Mutating a nanobody against endoribonuclease YbeY

A phenylalanine on a target helix lay at the heart of this binding site, ringed by nanobody side chains. The target was endoribonuclease YbeY from the Parcubacteria group, or possibly one domain of it.

Target sequence: MIRVIVRSKYRKYEKLEKEVRKAARAALGFLGKDNVSVEVNLVGNGEIKNLNRKFRKKNKVANVLSFSEPTGFPHPESRLCLLGEIYLAPDRVRAEGEELGRLAVHGVLHLLGFSHSREGDKMKMEKLEEKING

Starting nanobody: QVKLQESGGGLVQPGGSLRLSCASSVPISSIDVMGWYRQAPGKQRELVAGISSDGMTAYADSVKGRFTISRDDAKNTVFLQMNSLTTEDTAVYYCNALYFAKGSVRIYWGQGTQVTVSS

Co-folded model of the target and the binder:
Amino acid sequence: MIRVIVRSKYRKYEKLEKEVRKAARAALGFLGKDNVSVEVNLVGNGEIKNLNRKFRKKNKVANVLSFSEPTGFPHPESRLCLLGEIYLAPDRVRAEGEELGRLAVHGVLHLLGFSHSREGDKMKMEKLEEKING
Amino acid sequence: QVKLQESGGGLVQPGGSLRLSCASSVPISSIDVMGWYRQAPGKQRELVAGISSDGMTAYADSVKGRFTISRDDAKNTVFLQMNSLTTEDTAVYYCNALYFAKGSVRIYWGQGTQVTVSS
Repeated sequence: MIRVIVRSKYRKYEKLEKEVRKAARAALGFLGKDNVSVEVNLVGNGEIKNLNRKFRKKNKVANVLSFSEPTGFPHPESRLCLLGEIYLAPDRVRAEGEELGRLAVHGVLHLLGFSHSREGDKMKMEKLEEKING
Repeated sequence: QVKLQESGGGLVQPGGSLRLSCASSVPISSIDVMGWYRQAPGKQRELVAGISSDGMTAYADSVKGRFTISRDDAKNTVFLQMNSLTTEDTAVYYCNALYFAKGSVRIYWGQGTQVTVSS
């Protein structure tokens, strides 16, 4: 079972919840997750800017932020493992010409530990070196 | 429509290596996540590795340290380097892609390539 709970800080975002829920659920399924729960919060530019400053040390409005649940901590009486929380700023996403569901997918990738690996970073650097040296 | 074509499968001895390729009919920079799945006979299909459009990766625990996923945007190709192969890695390997556009998620699959690890 995959549970995606979408909450809107403001009523104007409630119409966006279905798209966000579908996108996040599809990404979790695509990545082989089962028995998991994810919370997605639709918030304003001011709130996500404050979160970005507090937790990422960046003084700007973000379009998406993800906060993973600490691994190894069981949730009593829950059958689902809470992966963490995603914050999306719909007004910022629209202003950038992006699609909200696409940013929801990106938020899921971060929750699932997608990262720039040493091998991935090495491959990018090797291609740049080849282009420069070739 | 996104079409995916796997190649590079075959027969290999335990301890050997193979490199799988997945060519895309569209620029892979436009695909949000690409990945490799595998399915052994009688088993459920399982995720092996995934790579995002900006190069982030994740791996199944069973292949960490042995397999490496990578991408070459100029060739529209994603690769899976498989080292230290064992008979447990014998499966059909499928490339897949998750593409988000206009409020929806679309998922595409390749037809698969056989990897057989046998003495």

All structures and binding outcomes here were computed, and none was measured. Numbering is sequential along each chain and follows no antibody scheme.

That phenylalanine, target F30, initially met binder V33, Y37, N96, L98 and I107. Binder CDR2 lay along the target's F114–H116 loop, while binder D32 formed a salt bridge with target R102. Each candidate was built from, and compared with, the best design so far, called the reference.

1. The combined I51V, D54G and L98M substitutions were predicted to reduce affinity sharply. In the reference, I51 and D54 of CDR2 only grazed the target, while L98 of CDR3 rested against target A27, F30 and V105. The candidate could not be placed reliably on the target, and no single mutation could be blamed.

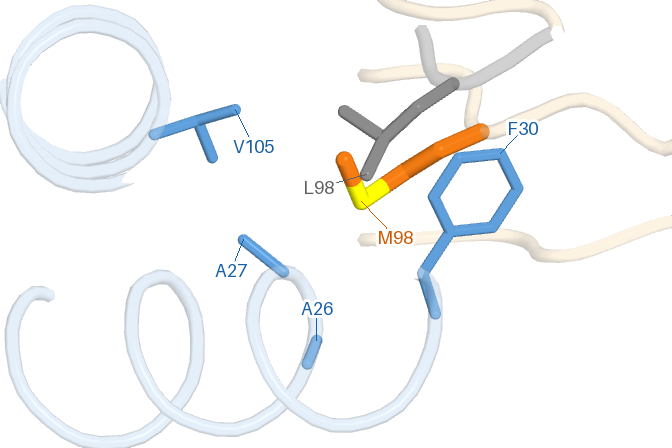
L98M near target A26, A27, F30 and V105, with the old side chain gray, the new one orange and target residues blue. The close-ups each come from a single predicted structure, whose polar contacts are dashed; the discussion ignores those that don't recur across predictions.

2. The I51L variant probably bound about as strongly, according to the prediction. Both residues only brushed target F114, and leucine matches isoleucine in size and hydrophobicity, which may explain the tolerance. The reference kept I51.

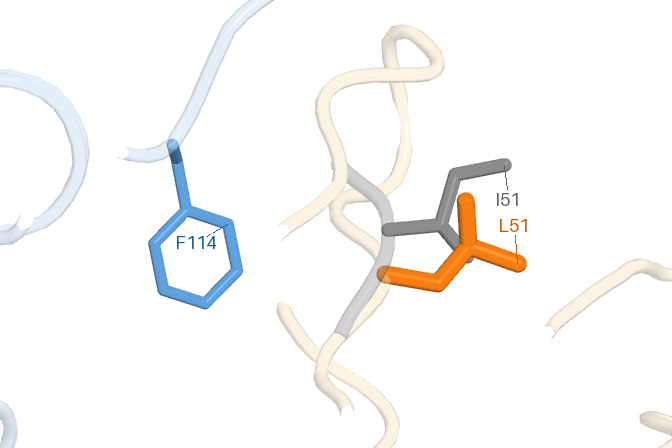
I51L beside target F114.

3. For the F100L variant, predicted affinity improved greatly. In CDR3, F100 had touched target A23, E99, G101 and R102, whereas leucine met target R102 and V105. Binder G103 switched its backbone hydrogen bond from target E99 to K22, and binder V105 moved from target A23 to K22. The smaller hydrophobic side chain may have let the loop settle better against the helices. This candidate became the reference.

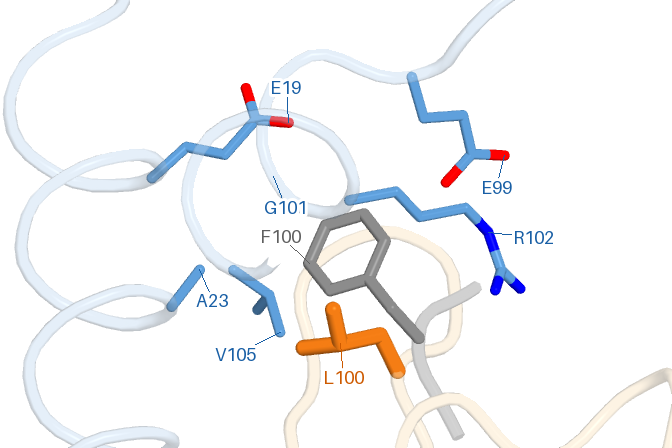
F100L among target E19, A23, E99, G101, R102 and V105.

4. When it came to G35M, modelled binding got worse. This CDR1 glycine had hardly reached target F30, and methionine engaged target F30, L31 and F114. However, the nanobody shifted, costing binder Y37 its hydrogen bond to target G32, binder L47 its contact with target L31, and binder M56 its contact with target H110. The added bulk apparently acted as a wedge.

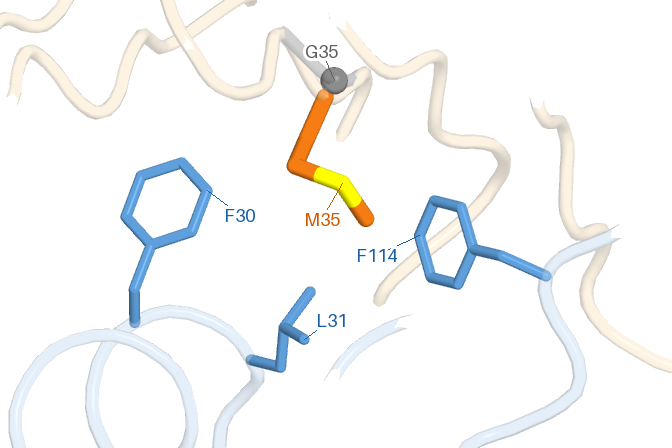
G35M with target F30, L31 and F114, the old binder laid onto the new pose.

5. On a computed pass, D54H seemed to hurt binding badly. In the current reference, D54 formed a salt bridge with target K60, while histidine merely skimmed target H106 and H116. Binder L98 gained a contact with target A26, but that probably could not make up for losing the carboxylate.

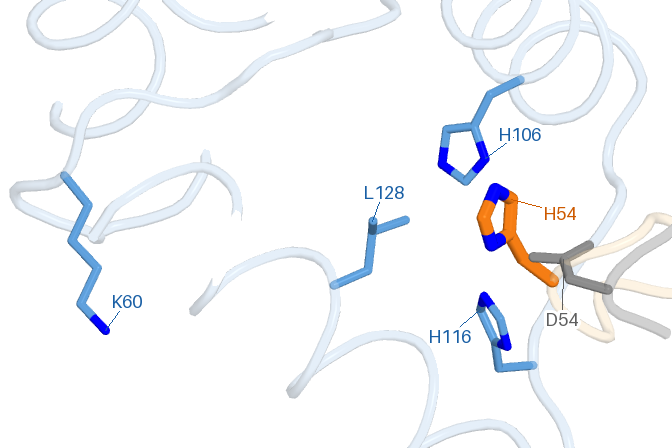
D54H with target K60, H106, H116 and L128.

6. Together, the D54A, G55P and A58I substitutions in CDR2 greatly reduced predicted affinity. Alanine gave up the salt bridge to target K60, proline stayed marginally in touch with target S115, and isoleucine reached target L112 as well as F114. Losing the aspartate was again a plausible cause, although the rigid proline or bulkier isoleucine could also have contributed.

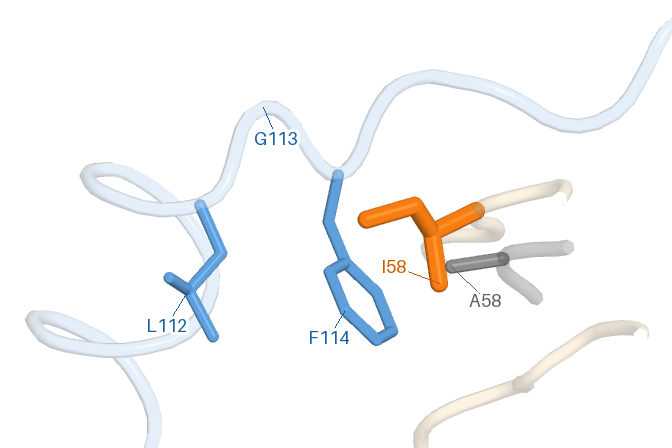
A58I beside target L112, G113 and F114.

7. The V105L variant was expected to bind less strongly. This CDR3 valine had leaned on target K22 and A26, but leucine retained only A26. Binder G103 lost its hydrogen bond to target K22, and binder L100 left target V105, while the backbone of binder K102 bonded to target E99. The longer side chain may have disturbed the loop's seating.

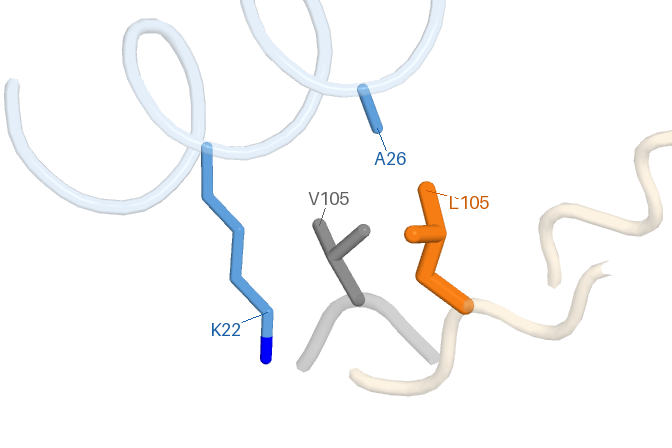
Binder V105L beside target K22 and A26.

8. For the S52N variant, computed affinity declined steeply. Asparagine pressed against target L109, which the CDR2 serine had scarcely touched. Binder M56 lost its own contact with L109, and binder L100 moved from target R102 to A23. A polar amide was probably a poor replacement for methionine against a leucine.

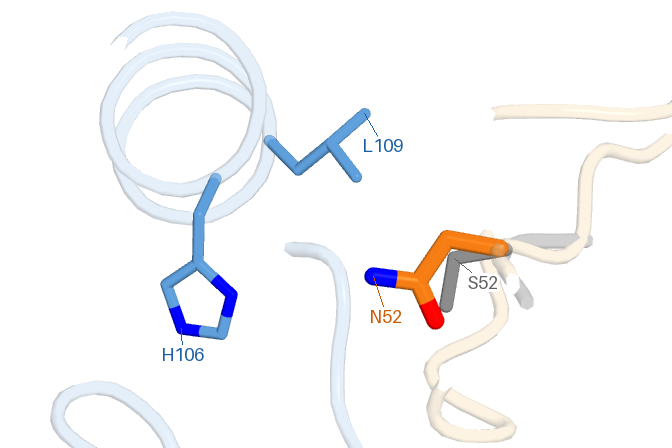
S52N near target H106 and L109.

9. With I51F, predicted binding got much worse. The ring made no more contact with target F114 than isoleucine had. Meanwhile, binder Y37 lost its bond to target G32, binder L47 left target L31, and binder V105 left target K22. Since leucine had been tolerated here, the larger ring may have distorted the nanobody's binding face.

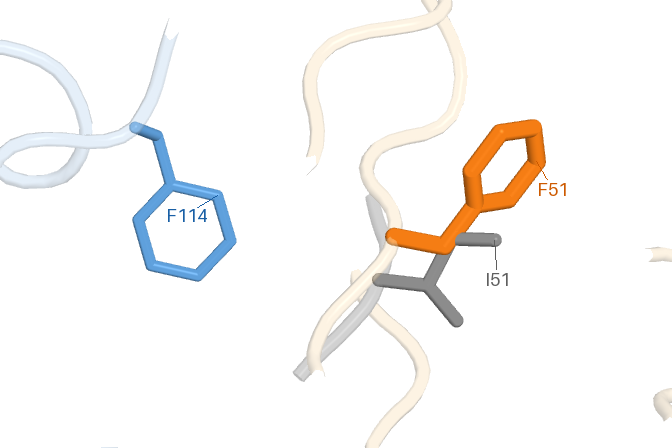
I51F beside target F114.

10. In the model, G35R, T57L and S104P together seemed to hurt binding severely. In the reference, G35 and S104 lay at the edge of contact with target F30 and K22, respectively, and T57 shared a backbone hydrogen bond with target S115. No dependable binding arrangement emerged. Arginine may have crowded position 35, as methionine appeared to, but its effect was not isolated.

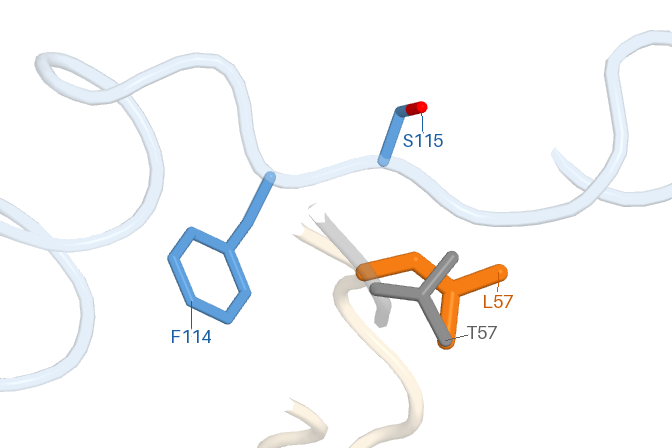
T57L near target F114 and S115, the variant laid onto the earlier design's pose.

11. The A58G substitution enhanced predicted affinity. Removing this CDR2 methyl group left only a faint contact with target F114, and binder L100 lost its contact with target R102. These losses did not explain the gain, though glycine may have eased the backbone's fit against the target loop. The mutation joined F100L in the reference.

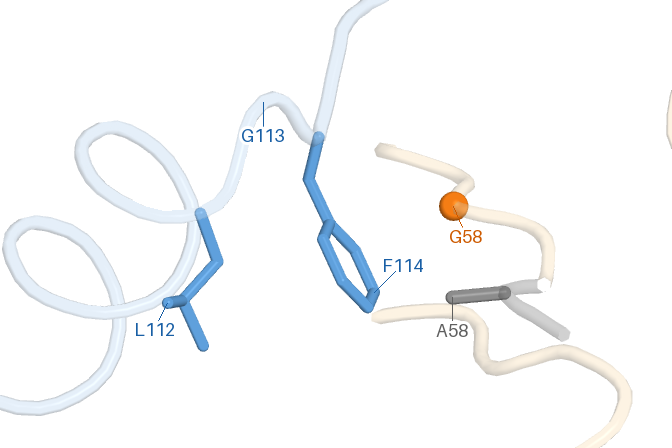
A58G beside target L112, G113 and F114.

12. The G50K variant was predicted to bind far less strongly. The CDR2 glycine had sat just within reach of target F114, and with lysine the complex could not be modelled with confidence. A long, charged side chain probably found neither room nor a partner on this hydrophobic patch.

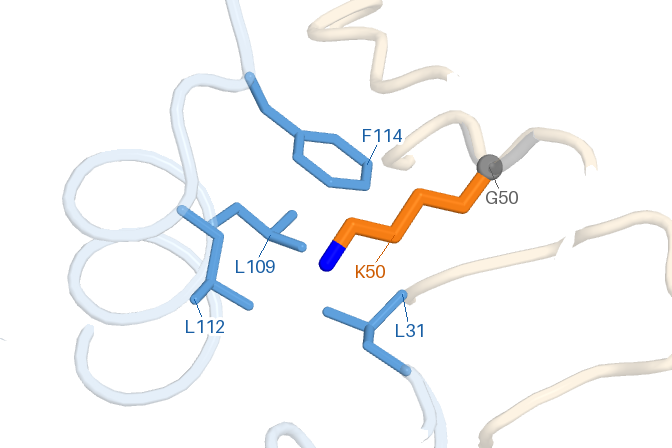
G50K with target L31, L109, L112 and F114, the variant laid onto the earlier design's pose.

13. For the variant combining V33I, T57E and Y99R, computed affinity improved. In CDR1, isoleucine kept valine's contact with target F30 and exchanged target L109 for A27, L31 and V105, while binder L100 lost touch with target V105. E57 preserved the backbone bond to target S115 and added a hydrogen bond and close contact with target S117. Neither residue at CDR3 position 99 held a steady contact. Fuller hydrophobic filling and the new polar bond were both plausible contributors, but could not be separated. All three mutations entered the reference.

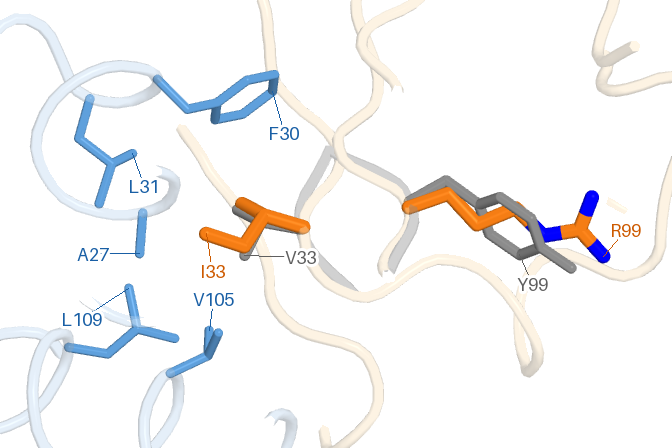
V33I and Y99R with target A27, F30, L31, V105 and L109.

14. As for A97P, modelled binding got far worse. The alanine had only glanced off target F30, and the candidate yielded no trustworthy complex. Proline lacks a backbone amide hydrogen and may have disrupted the strand leading into CDR3, between the F30 partners N96 and L98.

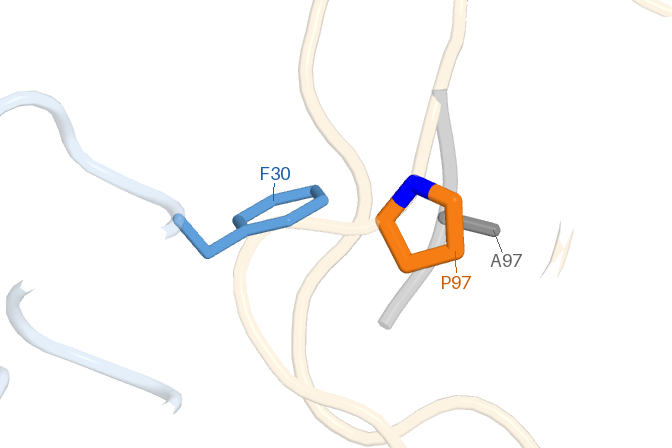
A97P near target F30, the variant laid onto the earlier design's pose.

15. On computation, L100H seemed to hurt binding. Leucine now lay against target A23 and G101, and histidine kept only G101. Binder S29 lost a backbone hydrogen bond to target R102, binder I33 traded target A27 for L109, and binder V105 left target K22. Both phenylalanine and histidine fared worse than leucine, suggesting that this spot suited an aliphatic side chain better than a ring.

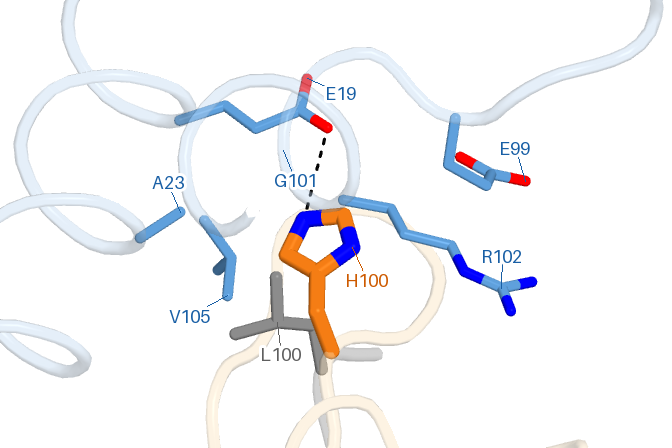
L100H among target E19, A23, E99, G101, R102 and V105.

The best design overall was candidate 13, carrying V33I, T57E, A58G, Y99R and F100L. Its interface was modelled with confidence, and it was predicted to bind far better than the starting nanobody.

Final nanobody: QVKLQESGGGLVQPGGSLRLSCASSVPISSIDIMGWYRQAPGKQRELVAGISSDGMEGYADSVKGRFTISRDDAKNTVFLQMNSLTTEDTAVYYCNALRLAKGSVRIYWGQGTQVTVSS

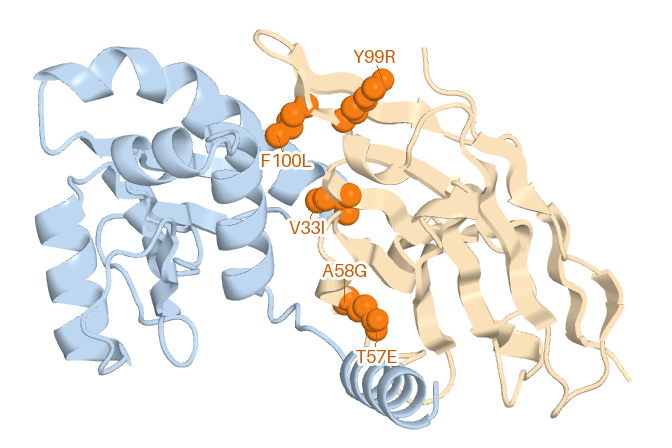
The final complex, with the target pale blue, the binder pale orange and side chains that differ from the start as orange spheres.

Against this target, the predictions favored a largely aliphatic cover for F30 and its helical neighbors, supplied by binder I33, L47, L98 and I107 alongside N96 and Y37. They preferred leucine at binder position 100 and compact valine at binder position 105, facing target A23 and K22, respectively. Binder M56 spanned target L109 and the F114 loop, with glycine preferred at position 58.

Polar anchors completed the favored interface: binder D32 paired with target R102, E57 bonded to target S115 and S117, and D54 finally bonded to target H106 and H116. Every candidate that replaced D54 fared much worse. The predictions also argued against bulk at binder G35 and G50, a ring at 51, asparagine at 52 and proline at 97. Extra contact was a poor bargain when it displaced existing partners.